The starting design is a 90-residue minibinder that lays its strands against a lipocalin-like domain-containing protein from Flavobacteriaceae. All structures and binding outcomes here are computed predictions, not measurements.

Target: MKSIKLIIFVAFTSLLWNCSDDETPQQNAANCSTECSYTLASGENAGTVPSSLDGTYELTYHSAQNGSPFSNGTKATFTISNNVLTVKVEGKDCITLKNPVLLGTNNFKFKDNCRDNIGYNVSPNNNGTFNEINIEPLGQGWHGQFSK

Starting design: MIKVKAPLKDLKSLKFEPIDQYNFEVDAKVKAKIEDGEIEVEIELPEPLEDAEVEVEYNYNEEKKILTVFVELFEGGREIQLSRIYFKAK

Binder strand 2 and the loop residue F24 meet the target loops around T105 and N126. Strands 5 and 6 lie along target H62 to Q65 and Q140 to Q145. On strand 7, binder E79 pairs with target K109, while binder R84 and Y86 converge on target E132. Edits always refer to the binder, and the starting design is the first lead.

## Mutant 1

In this model, D20→H + T68→N appears to leave the binder far worse at binding the target. In the current lead, D20 hydrogen-bonds to target N126, and T68 to target Q145. The mutant cannot be placed reliably, so its contacts offer no explanation.

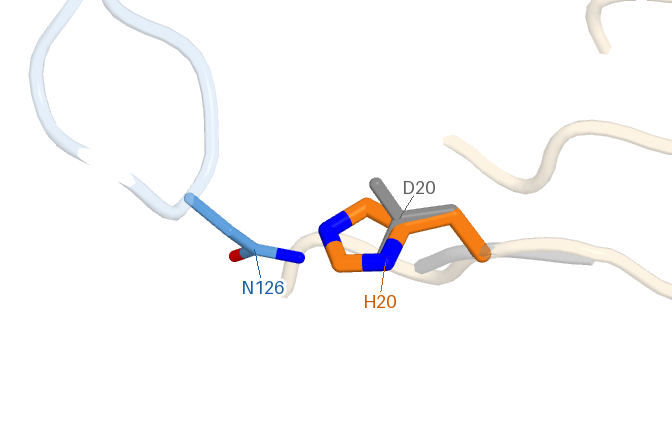
D20→H laid onto the earlier pose near target N126, with the old side chain gray, the new one orange and target residues blue. Only one of the repeated predictions is pictured each time, with dashes for its possible hydrogen bonds; the text follows the consensus of the predictions, so the two can differ.

## Mutant 2

In silico, the affinity of F24→L + R84→A falls far below the current lead's. Binder F24 rests against target N106, N107 and S123, while R84 bonds to target S123 and E132. No dependable pose emerges, though alanine clearly cannot supply arginine's salt bridge.

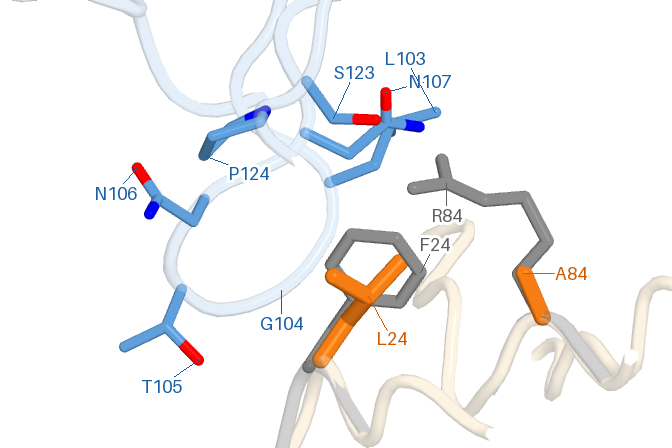
F24→L + R84→A laid onto the earlier pose, with target T105, N107 and S123.

## Mutant 3

With N59→V + E72→F, the binder is predicted to outperform the current lead by a wide margin, and both edits are kept. Binder N59 hydrogen-bonds to the backbone of target H62 and A64; valine, which suits strands, instead nestles against target S63, G144 and Q145. F72 only grazes target H143 but removes a negative charge beside target E136. Better packing or less repulsion could explain the gain.

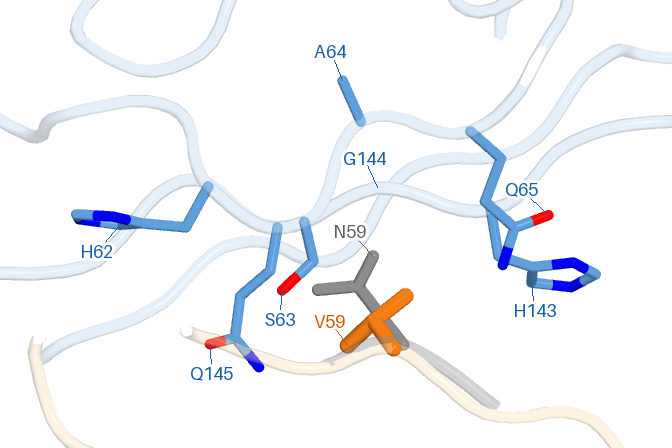
N59→V among target H62 to Q65 and H143 to Q145.

## Mutant 4

If the binder acquires E57→I + Y86→F, the complex is expected to be far less stable. In the current lead, E57 lies against target H143 and Y86 hydrogen-bonds to target E132. Phenylalanine lacks the hydroxyl for that bond, but without a trustworthy pose the cause stays open.

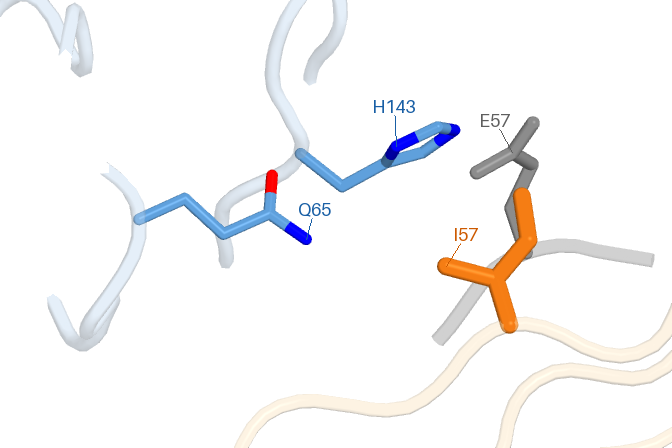
E57→I beside target Q65 and H143.

## Mutant 5

In this model, Y22→Q + I80→M appears to improve binding, and this mutant becomes the current lead. Glutamine keeps tyrosine's packing against target N125 and N126 but hydrogen-bonds to the backbone of target P124 in place of N125. Binder residue 80 only skims target L103 either way. The new bond is a plausible cause, though neither edit is tested alone.

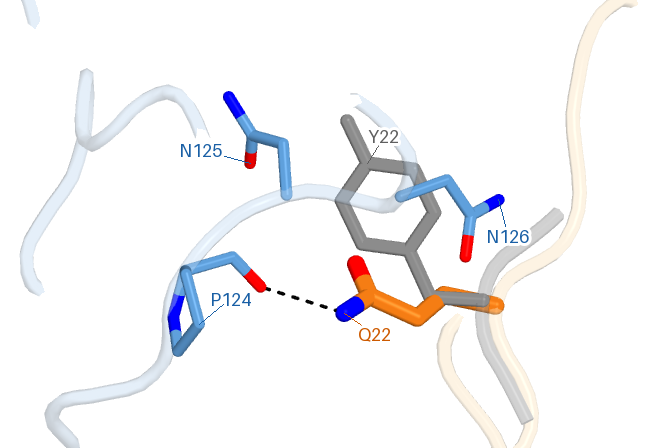
Y22→Q against target P124, N125 and N126.

## Mutant 6

In silico, the N61→S mutant's affinity is on par with the current lead's, and the edit is not kept. Serine still touches target H62 but loses asparagine's hydrogen bond to it, while binder K64 gains one to target S147. The lost bond seems dispensable or compensated.

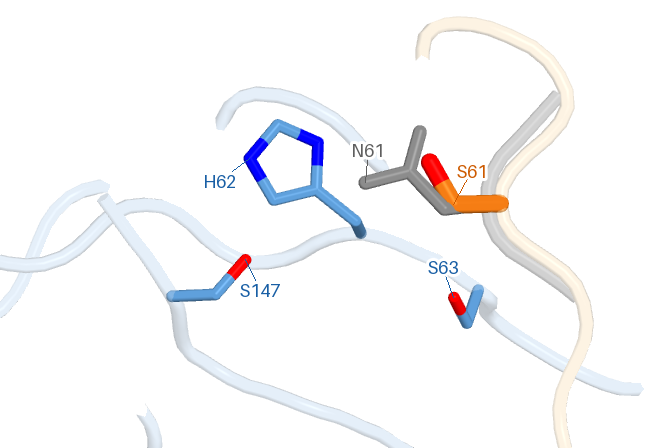
N61→S near target H62, S63 and S147.

## Mutant 7

With E57→G, the binder is predicted to outperform the current lead and takes its place. Glycine gives up most of glutamate's contact with target H143, but binder F70 now leans on that histidine, and binder Y58 on target A64 and Q65. Removing the side chain may let its neighbours settle closer, outweighing lost backbone bonds from binder F24 and Q81.

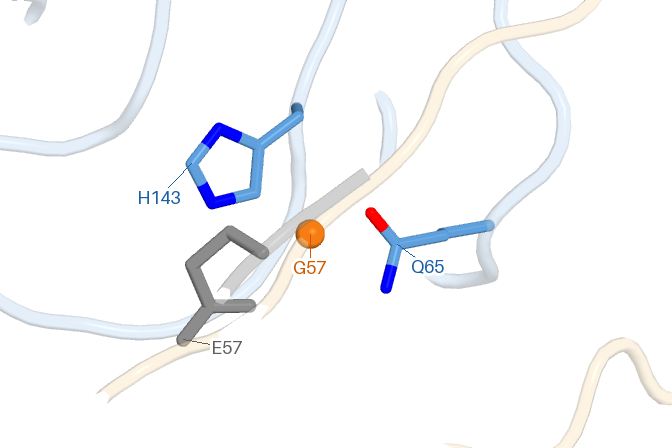
E57→G beside target Q65 and H143.

## Mutant 8

Should the binder acquire F70→I + Y86→N, the complex is expected to be less stable. Isoleucine keeps the ring's contact with target N134 but not H143, and asparagine loses tyrosine's bond and packing with target E132. The shorter side chains probably cannot reach as the aromatic ones do.

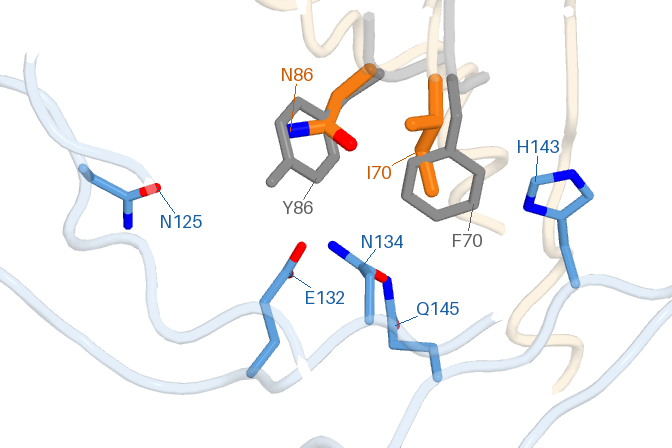
F70→I + Y86→N with target E132, N134 and H143.

## Mutant 9

In this model, F24→L + R84→P appears to make binding far worse. Binder residue 24 leaves target G104, T105 and N107 for N125 and N126, and binder E25 and V26 take over bonding to target T105. Proline touches target S123 but loses arginine's hydrogen bond there and its salt bridge to target E132. It also tends to disrupt strands, so either edit could be responsible.

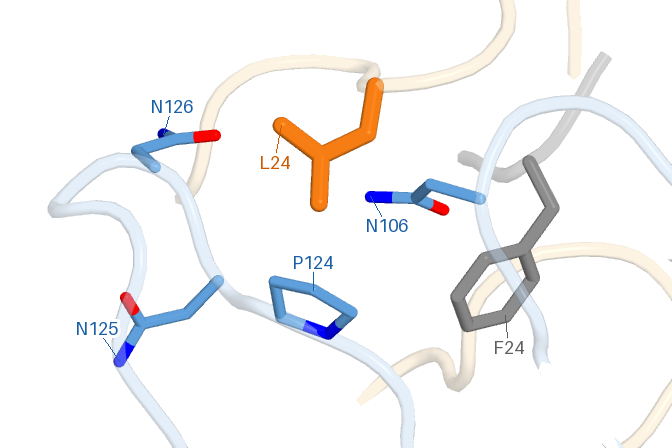
F24→L near target N106, N125 and N126, with the old binder laid onto the new pose.

## Mutant 10

In silico, the affinity of Y58→I + R84→I declines steeply from the current lead's. Binder I58 retains contact with target A64 but lets go of target Q65. Binder I84 merely brushes target N134, with no bond to target S123 or E132. Every replacement of R84 accompanies a large drop, which suggests those bonds matter.

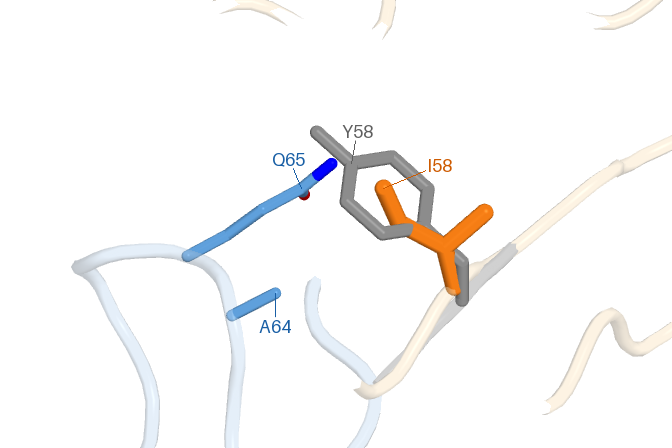
Y58→I beside target A64 and Q65.

## Mutant 11

With F74→Y, the binder is predicted to perform like the current lead, which stays. Either ring rests on target Q140, and the added hydroxyl finds no evident partner.

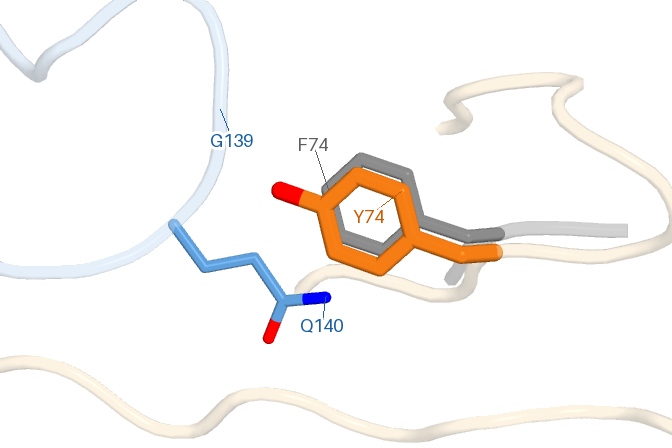
F74→Y near target G139 and Q140.

## Mutant 12

Assuming the binder acquires F72→E, the modelled complex is about as stable as before, and F72 stays. This reversion trades packing on target H143 for a like charge near target E136. Binder E55 picks up the histidine contact, while salt bridges from E79 to target K111 and from R84 to target E132 drop out. The tolerance suggests that V59 drives the gain in mutant 3, and that R84 offers more than its salt bridge.

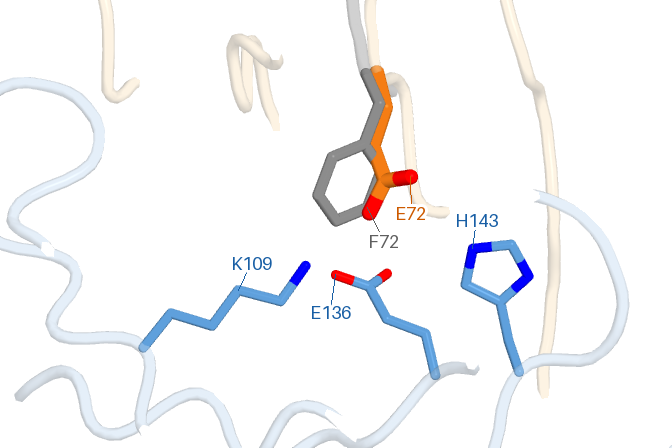
F72→E with target K109, E136 and H143.

## Mutant 13

In this model, E79→D + Y86→F appears to leave the binder much worse at binding. Aspartate keeps the salt bridges to target K109 and K111, but loses contact with target L103 and sits near the like-charged target E44. Binder F86 loses the hydrogen bond to target E132 and hardly reaches it. Mutant 4 shares Y86→F, which casts suspicion on the missing hydroxyl without isolating it.

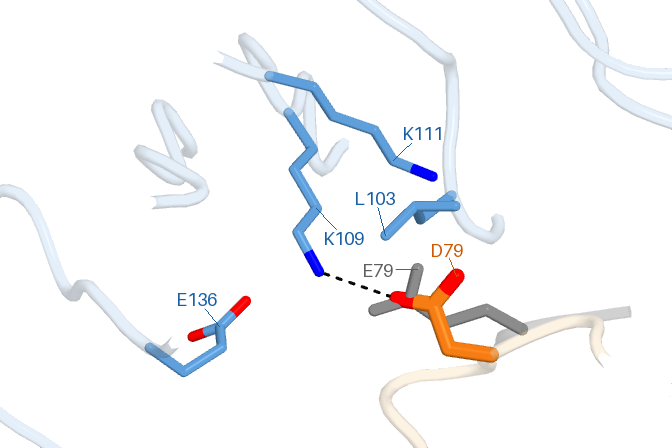
E79→D among target L103, K109, K111 and E136.

## Mutant 14

In silico, Q22→R + E79→K has far lower affinity than the current lead. Arginine keeps the bond to the target P124 backbone but not the packing on target N125 and N126. Binder K79 abandons target L103, K109 and K111 for the backbone of target P137 and G139, plausibly because the target lysines repel it.

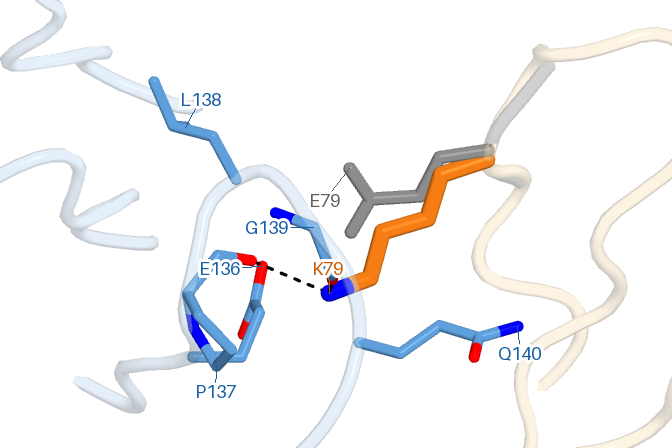
E79→K near target E136, P137 and G139, with the old binder laid onto the new pose.

## Mutant 15

With F74→E + E79→I, the binder is predicted to underperform the current lead. Neither new side chain holds a lasting contact. Losing the ring against target Q140, the salt bridges to target K109 and K111, or both probably accounts for the decline.

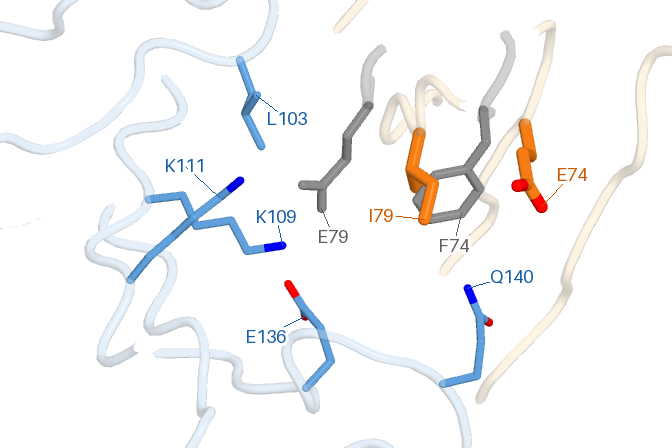
F74→E + E79→I with target K109, K111 and Q140.

## Mutant 16

If the binder acquires E55→Q, the complex is expected to be about as stable, so the current lead stands. Glutamine loses the bond to the target G141 backbone and most contact with target Q140. Regained backbone bonds, from binder F24 to target T105 and binder Q81 to target L103, may compensate.

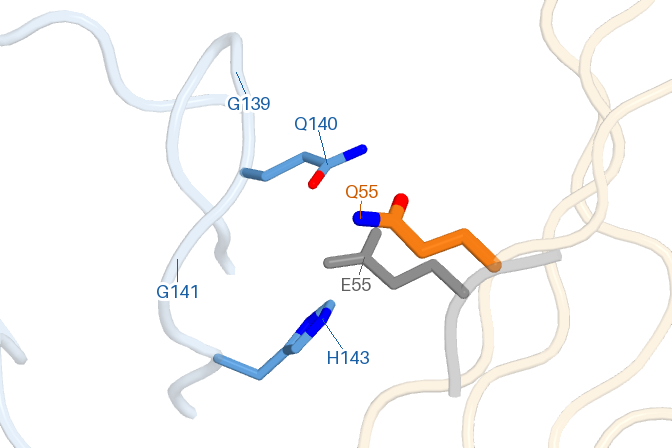
E55→Q near target Q140, G141 and H143.

## Mutant 17

In this model, Y58→N + F72→T appears to leave binding no better or worse, and neither edit is kept. Asparagine only skirts target A64 and Q65, where tyrosine packs, and threonine loses target H143. New contacts from binder L8 to target Q65 and binder E55 to target H143 may fill in for the rings.

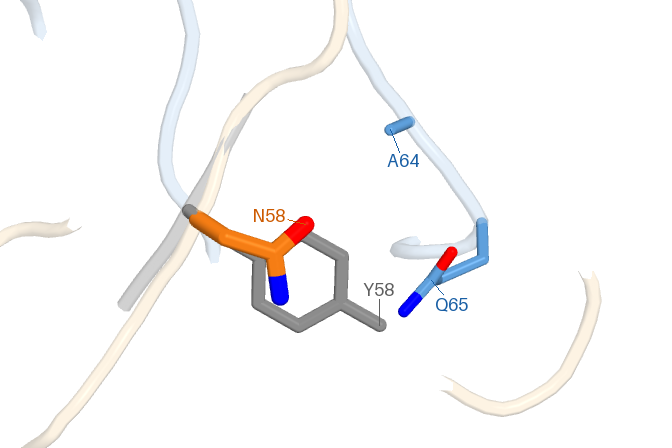
Y58→N beside target A64 and Q65.

## Mutant 18

In silico, the affinity of F24→Y + F70→Y declines relative to the current lead. Binder Y24 adds a hydrogen bond to target S123, and Y70 adds one to target N134. However, residue 24 no longer rests on target G104, and binder Q22 loses its bond to target P124. Stripping water from the hydroxyls may cost more than their bonds return.

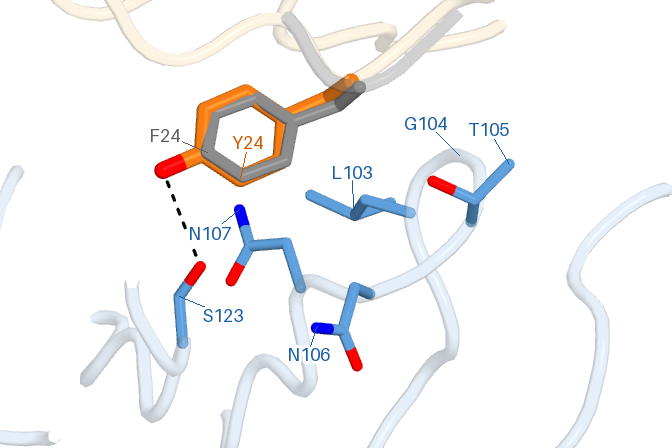
F24→Y among target G104, T105, N107 and S123.

## The resulting design

The best design is mutant 7, which carries Y22→Q + E57→G + N59→V + E72→F + I80→M. It is predicted to bind far better than the starting design, and its interface is modelled with confidence.

Final design: MIKVKAPLKDLKSLKFEPIDQQNFEVDAKVKAKIEDGEIEVEIELPEPLEDAEVEVGYVYNEEKKILTVFVFLFEGGREMQLSRIYFKAK

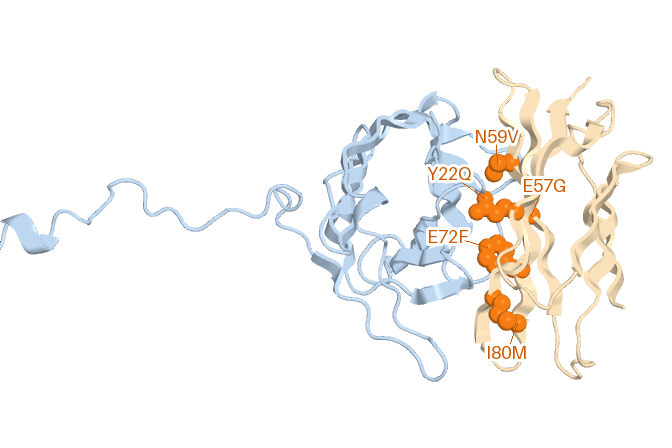
The whole final complex, with the target pale blue, the binder pale orange and side chains that differ from the start as orange spheres.

## What this target wants

The predictions favor polar anchors on binder strand 7: glutamate at 79 for target K109, K111 and L103, arginine at 84 for target S123 and E132, and tyrosine at 86 for target E132. Every mutant that alters one fares worse, though each also carries another edit. The same caveat applies to keeping phenylalanine at binder 24, by target G104 and N107, and at binder 70, against target N134 and H143.

On strand 5, they favor compact residues: valine at 59 for packing, and glycine at 57, the only edit to improve the design by itself. Glutamine at 22 appears to suit the target loop at P124. Binder positions 55, 58, 61 and 72 each tolerate some change, and 74 accepts either phenylalanine or tyrosine.

They argue against shortening the anchors, removing or reversing the charge at binder 79, dropping the hydroxyl at 86, and combining H20 with N68. Tyrosines at 24 and 70 together are also disfavored, since their added hydrogen bonds come with weaker predicted binding.